Minibinder substitutions against an actinomycete N-acetyltransferase

Target sequence: MTNASDSSSGGFEYRGGSGNPDGVGSLTRHQAVLIDEVIADGHAPTLSFFVRNDDKTRIYEAIAGDTVIAGLTYNFASDNRLVLVATAVFPAYRKQGIASELIRRVLNEVRTQGKTVSIMCPIVWAFIERNPEYADLVDPKHPGMPRGAHRS

Starting binder, 79 residues: NKGYLLLQYAGYLRIYAKMAPSEKAIEKLRKEFVKLIDELLKEYMTHLSKETREKFIEKLKNAKTSDEFVKIIEEIAKQ

Predicted starting complex, target first:
């Protein structure tokens, strides 16, 4: 699970005292790479997958064949509001439009259910910025993490 | 307030636990998260006493399952 690439950090400052330069900065770098993919991605995915909501673990899973290749975790804020928490696409499956399509299908399902979201996942914010037709799903009283935080 | 970082860590662990090839791989991943959380508590949750922070870190180290680990993270995030 290590991403030992360059030190650019989008949303988190590197913390001294950890003894490991890959600490919080490493996860922030992982998120920044995926944010860049979502902002740049305007195309349908090149790999076929389906989405399964595992409500026991609270994960929307992207499944290609028998393999989970990506996931979007959530928590319940109420009967009618989900908190979207984290998006991961395993490295072998990146740059194929999977994060964007997973987020799209989750938000479409949320709309179908008549629910709203709070966004704690910077990748979902990047998706909404690229696809503003989904902005109306965000609860204006409880939007989650600050809008634009995914860029810093 | 950096509580959302803790929730993100719990969220990533939930995804990765489905994909881990072995229990040893999950245990290694939990060790990495303990380091990250320790750093975060020291820097961003300074209202917690040292005793409270150390008790949470010890709970995380002693967690037997990923579900237990995630629940402890979520408890910390409410502090």
């Amino acid at each position: 699970m290590t991403n030992a690439s360059d030190s650019s950090s989008g949303g988190f400052e590197y913390r001294g005292g950890s003894g490991n330069p890959d600490g919080v900065g490493s996860l922030t770098r992982h998120q920044a790479v995926l944010i860049d993919e979502v902002i740049a991605d305007g195309h349908a995915p090149t790999l076929s997958f389906f989405v399964r909501n595992d409500d026991k673990t609270r994960i929307y899973e992207a499944i290609a064949g028998d393999t989970v290749i990506a996931g979007l975790t959530y928590n319940f804020a109420s009967d009618n509001r989900l908190v979207l928490v984290a998006t991961a696409v395993f490295p072998a499956y990146r740059k194929q439009g999977i994060a964007s399509e997973l987020i799209r299908r989750v938000l479409n399902e949320v709309r179908t259910q008549g629910k709203t979201v709070s966004i704690m996942c910077p990748i979902v914010w990047a998706f909404i910025e690229r696809n503003p037709e989904y902005a109306d799903l965000v609860d204006p009283k409880h939007p989650g993490m600050p809008r634009g935080a995914h860029r810093s | 307030n950096k509580g959302y970082l803790l929730l993100q860590y719990a969220g990533y662990l939930r995804i990765y636990a489905k994909m881990a090839p072995s229990e040893k791989a999950i245990e290694k991943l939990r060790k990495e998260f303990v380091k990250l959380i320790d750093e975060l508590l020291k820097e961003y949750m300074t209202h917690l006493s040292k005793e409270t922070r150390e008790k949470f870190i010890e709970k995380l180290k002693n967690a037997k399952t990923s579900d237990e680990f995630v629940k402890i993270i979520e408890e910390i995030a409410k502090q």

The site lay across the target's β-strands, including I59, E61, G71, T73 and A86 to A88, bordered by helix residue Q31 and loop residues R58, F90 and M120. The binder met it mainly with helix 1. All structures and binding effects here were computed, and none was measured. Each design was made from, and compared with, the best one so far, called the template.

1. Y12T and M19G changed helix 1 of the starting binder. Y12 had hydrogen-bonded to target Q31 and the T87 backbone and lain against A86 and A88, while M19 rested on target F90. The variant's predicted affinity was higher, and it became the template. Both smaller residues only grazed the target, but the binder shifted, bringing its Y16 onto target A88 and into a hydrogen bond with R94. Removing bulk may have allowed this reseating, though neither substitution was tested alone.

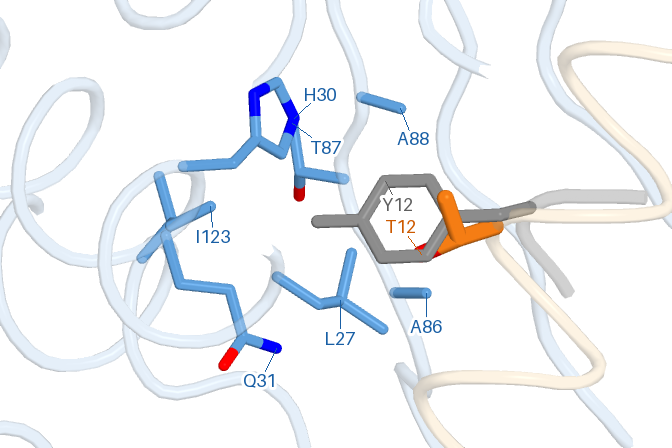
Y12T near target Q31, A86 and A88, with the old side chain gray, the new one orange and target residues blue. These views use one predicted model apiece and draw its polar contacts as dashes; only those that persist from model to model count as bonds in the text.

2. F33W enlarged a helix 2 ring that lay against target F12. For predicted binding, this was neither a gain nor a loss, and the template stayed. The binder moved and W33 made no lasting contact, suggesting that the F12 contact contributed little.

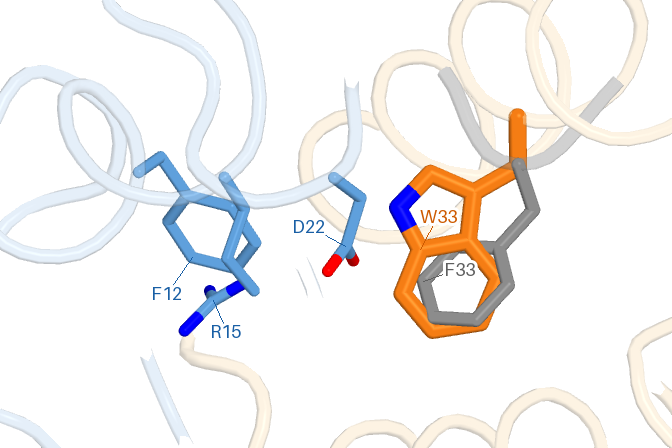
F33W with target F12, R15 and D22.

3. L7I altered a helix 1 leucine that brushed target V85. It conferred essentially no change in modelled binding and was not kept. I7 leaned on target M120 in a shifted pose, so either hydrophobic isomer seemed to suit this spot.

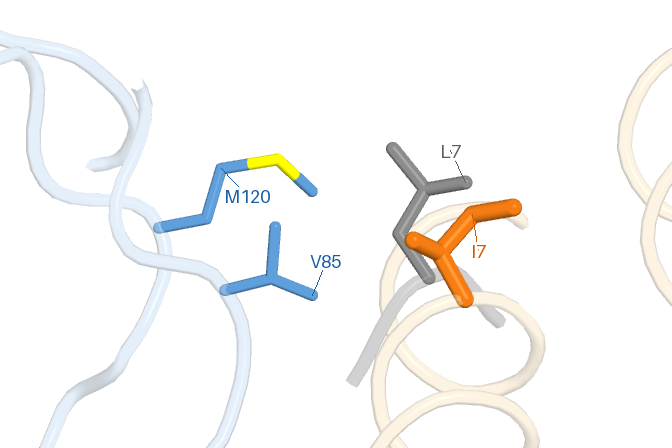
L7I with target V85 and M120.

4. A25P and L29E changed helix 2, where A25 skimmed target S9 and L29 sat against target G11. Predicted binding worsened sharply, and the pair was dropped. The binder shifted, leaving P25 without a stable contact and E29 against target F90. Proline may have strained the helix, or a charge beside a nonpolar ring may have been costly.

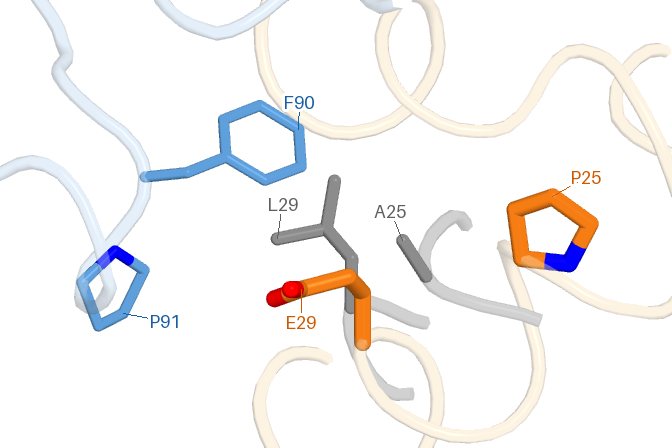
L29E and A25P with target F90 and P91, the old binder overlaid on the new pose.

5. Q8F replaced a helix 1 glutamine that hydrogen-bonded to target Q31 and the M120 backbone. What followed was a severe predicted impairment, and Q8 stayed. The variant could not be placed reliably on the target. Phenylalanine can make neither bond, and its ring probably crowded this polar spot.

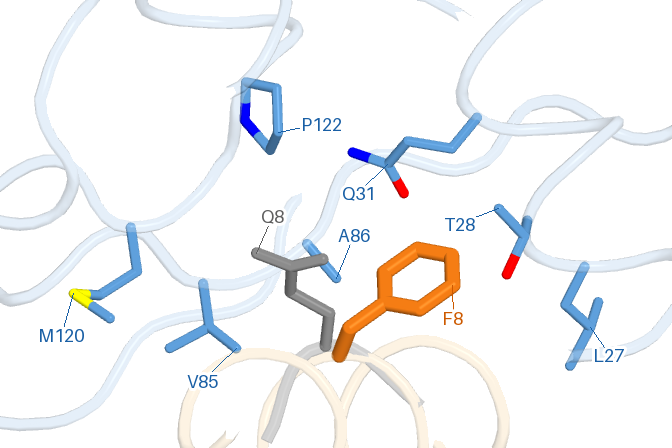
Q8F with target Q31, M120 and P122.

6. Y9V, I15W and F33W came together. Binder Y9 had rested on target L27, I15 on target G71, T73, T87 and A88, and F33 on target F12. The target was predicted to be engaged far worse than by the template, which remained. No dependable pose emerged. Since F33W alone had been neutral, suspicion fell on the other two; tryptophan may have been too large for the close fit against the strands.

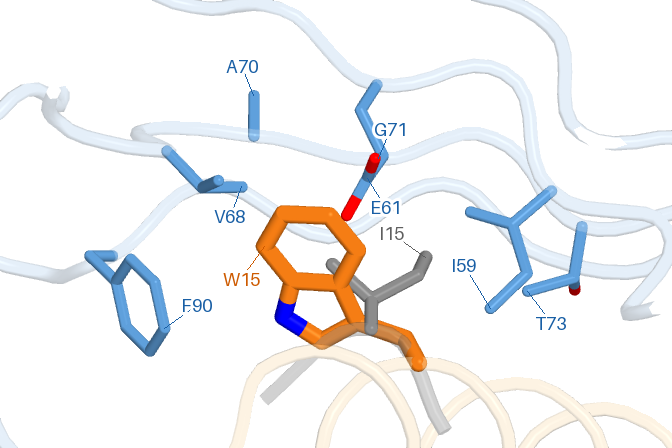
I15W with target I59, G71, T73 and F90.

7. R14S and Y16N shortened two helix 1 side chains. R14 had hydrogen-bonded to the target's T57 backbone and lain along I59 and T73. Y16 had covered target A88 and F90 and bonded to R94. Computed affinity was much lower, and both were discarded. The model gave no trustworthy placement, plausibly because short polar residues could not reach those partners, though the blame could not be divided.

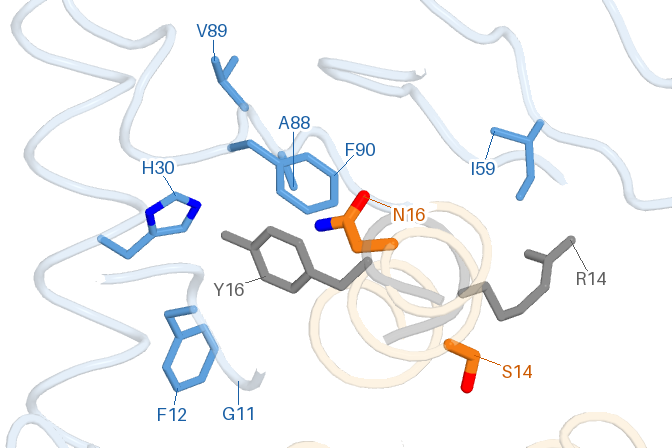
Y16N and R14S on the template's pose, with target I59, A88 and F90.

8. Y16W replaced the same tyrosine, and L36A trimmed a helix 2 leucine that touched target F12 and G23. In predicted binding the pair was about level with the template, which was retained. W16 lay on target F90 and P91 without the R94 bond, A36 lost contact, and binder R14 regained a bond to the target's R58 backbone. Another aromatic ring apparently could serve at position 16.

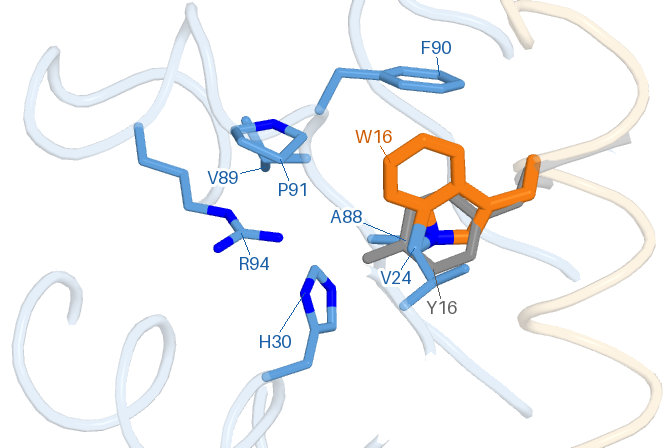
Y16W with target F90, P91 and R94.

9. T12N exchanged a helix 1 threonine that only grazed target L27, A86 and A88. Judged against the template, it left predicted binding much the same and was not adopted. N12 lightly touched those residues plus target D22 and T87. Either small polar side chain seemed to fit without anchoring the binder.

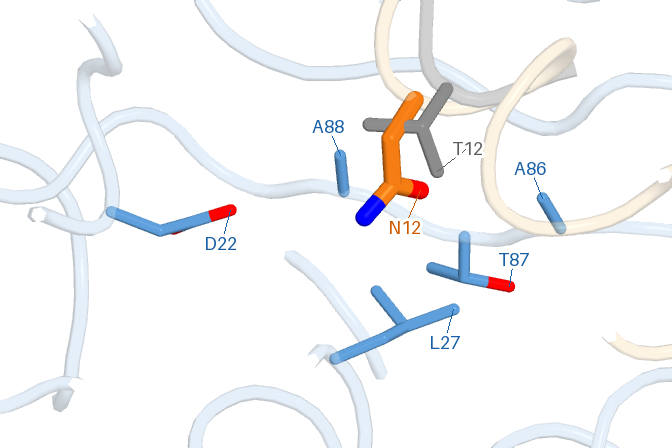
T12N with target L27, A86, T87 and A88.

10. Y16V removed the binder's ring from target A88 and F90, along with the hydroxyl bonded to R94. Modelled binding worsened, so Y16 stayed. V16 touched target F12 instead, and binder R14 left target I59 while gaining a bond to the R58 backbone. Valine is hydrophobic but was probably too short to cover F90.

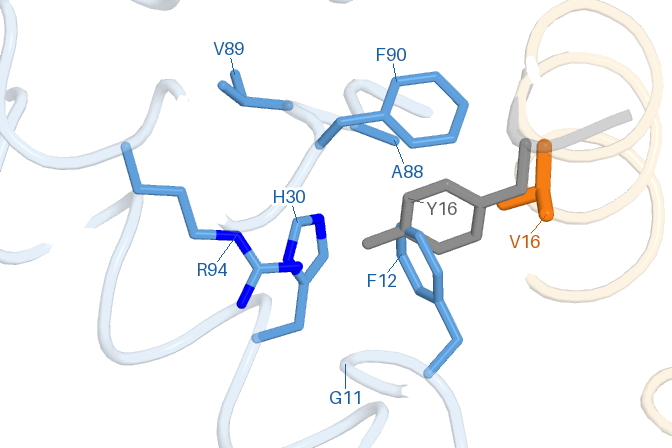
Y16V with target F12, A88, F90 and R94.

11. K18E reversed the charge of a helix 1 lysine that formed salt bridges with target D54 and E61 and lay across T57, I59 and V68. The predicted result was a large impairment, and the substitution was dropped. No reliable complex was obtained, most likely because glutamate turned attraction to the two acidic residues into repulsion.

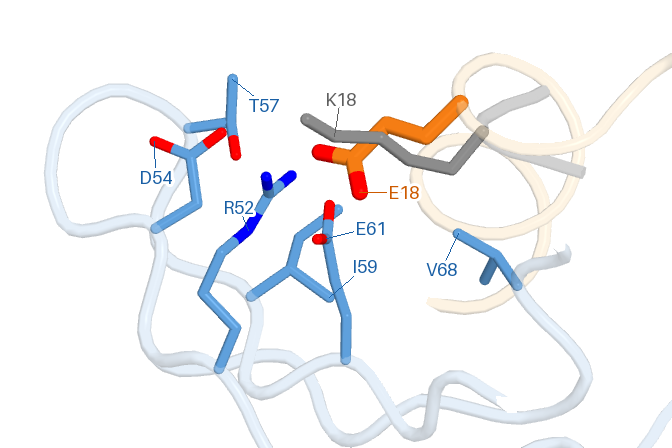
K18E on the template's pose, with target D54, I59 and E61.

12. Y16Q put a flexible amide in place of the tyrosine contacting target A88, F90 and R94. The target was expected to be engaged less well, and the template stood. In a shifted pose Q16 met target P21 instead. Hydrogen-bonding ability seemed no replacement for an aromatic face.

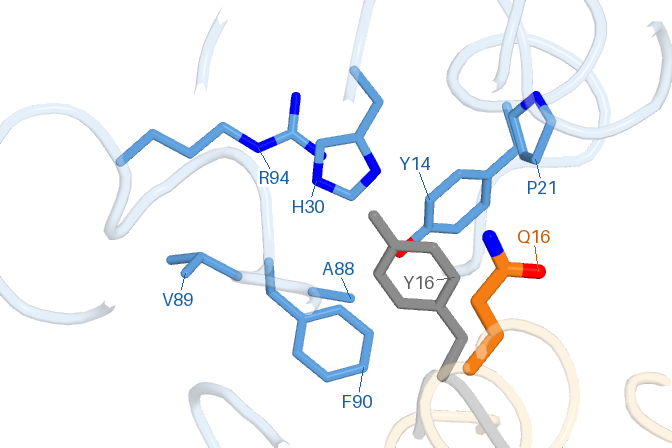
Y16Q with target P21, A88, F90 and R94.

13. I15T changed the isoleucine seated on target G71, T73, T87 and A88, and L40F a helix 2 leucine that brushed target V24. Predicted affinity was far lower, and neither was kept. T15 touched target A70, G71 and A88, while F40 found no steady partner. Binder Q8 lost its bond to target Q31, and Y16 left target A88. A smaller, more polar residue at 15 may have loosened helix 1, although L40F could have contributed.

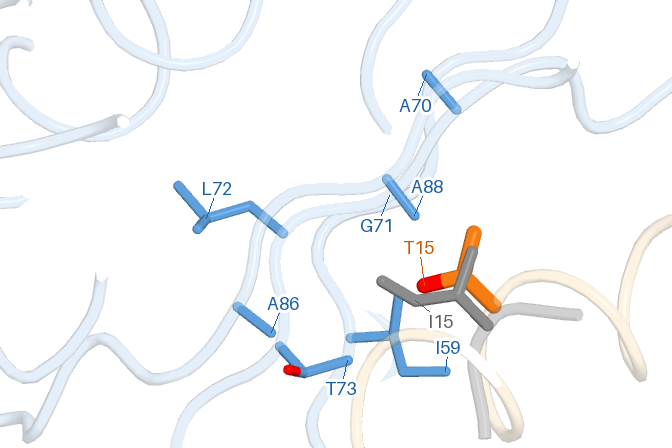
I15T with target A70, G71, T73 and A88.

14. I15Y altered the same seat on the target's strands, alongside K24H and K35A at helix 2 positions with no persistent target contact. This was a large step backward in predicted binding, and the template was unchanged. The binder's placement was uncertain. Tyrosine crowding the strands was the likeliest cause, as only position 15 had been in steady contact, but it was not isolated.

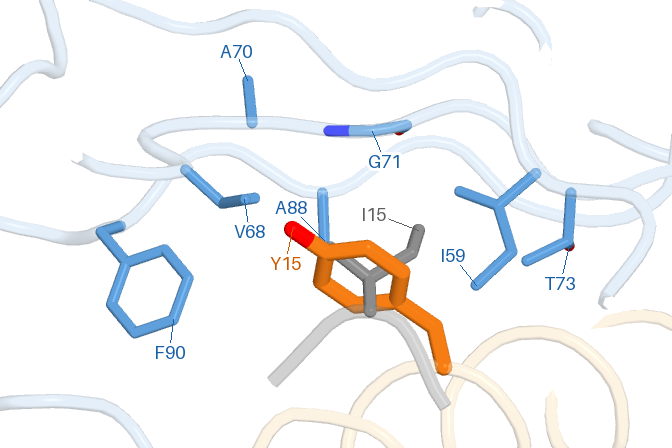
I15Y on the template's pose, with target G71, T73 and A88.

15. E39K reversed a helix 2 charge that skimmed target G23 and V24. It conferred no appreciable change in computed binding and was not carried forward. K39 settled against target V24 as the pose moved. With no salt bridge in either case, charge seemed unimportant here.

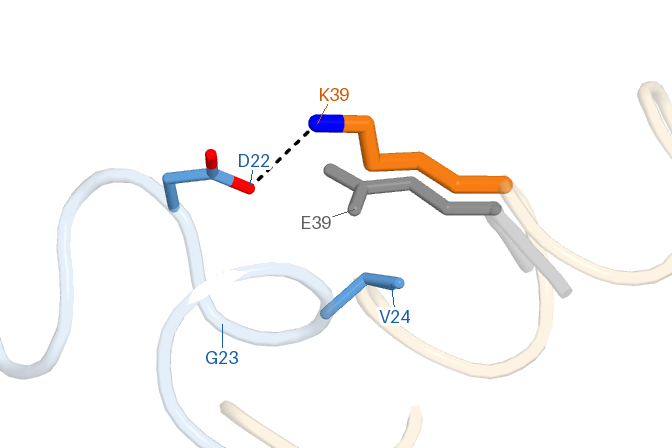
E39K with target D22, G23 and V24.

16. I26K introduced a charge at a helix 2 position that had no regular contact with the target. Predicted binding improved, and this design became the template. K26 also stayed clear of the target. The pose shifted, with binder Y16 gaining target P21 and binder Y4 losing target M120, but these contacts did not explain the gain.

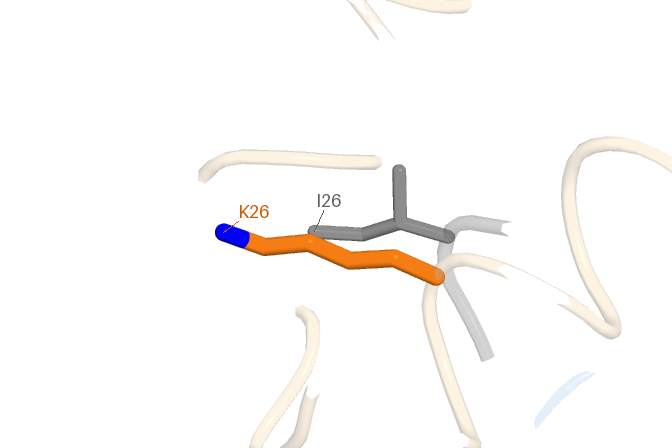
Close-up of I26K, with no target residue near enough to draw.

17. Y9Q, K18R and E32K came together. Binder Y9 had lain on target L27 and bonded to its backbone, K18 had bridged target D54 and E61, and E32 in helix 2 had touched target G11 and P21. What followed was a predicted enhancement, and all three were kept. Q9 only brushed target T28 and Q31. R18 retained the E61 bridge and I59 contact, but lost D54 and neared the like-charged target R52. K32 hydrogen-bonded to the target's S5 backbone, and binder Y4, L5 and F33 gained contacts with target M120, S26 and F12, respectively. The reseating may have helped, but no single substitution could be credited.

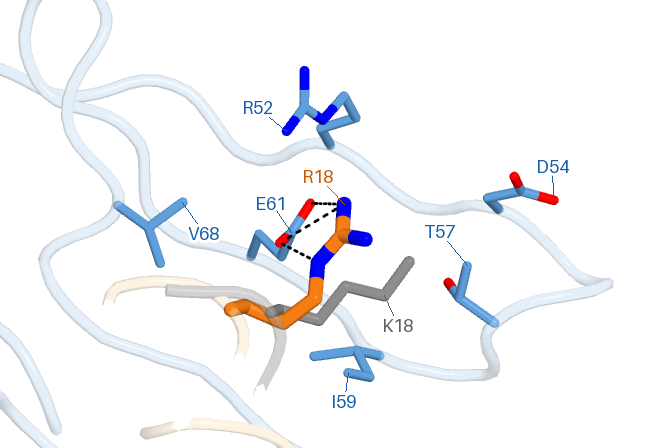
K18R with target R52, D54, I59 and E61.

Design 17 was the best overall, with a confidently modelled interface and far better predicted binding than the start. It carried Y9Q, Y12T, K18R, M19G, I26K and E32K.

Final binder: NKGYLLLQQAGTLRIYARGAPSEKAKEKLRKKFVKLIDELLKEYMTHLSKETREKFIEKLKNAKTSDEFVKIIEEIAKQ

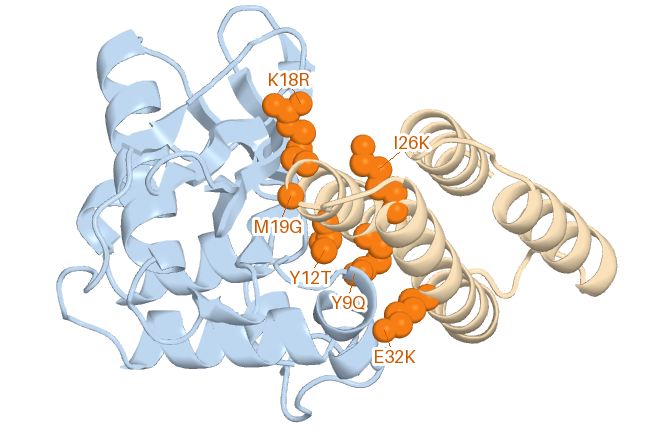
The final complex, with the target pale blue, the binder pale orange and side chains differing from the start as orange spheres.

The predictions favored an interface carried by binder helix 1. Its clearest preferences were glutamine at 8 to bond with target Q31 and the M120 backbone, an aromatic ring at 16 against target F90, and a positive side chain at 18 facing target E61. Isoleucine at 15 on the strands and arginine at 14 reaching the target's T57 backbone also appeared important, though both were only replaced in combination. Small residues at 12 and 19 were favored as a pair. Helix 2 contacts seemed more forgiving, with changes at 33, 36 and 39 tolerated, and the best design had lysines at 26 and 32.

The predictions argued against phenylalanine at 8, a nonaromatic residue at 16 and an acid at 18. Less directly, they disfavored a bulky ring or a small polar residue at 15, and proline at 25 paired with glutamate at 29.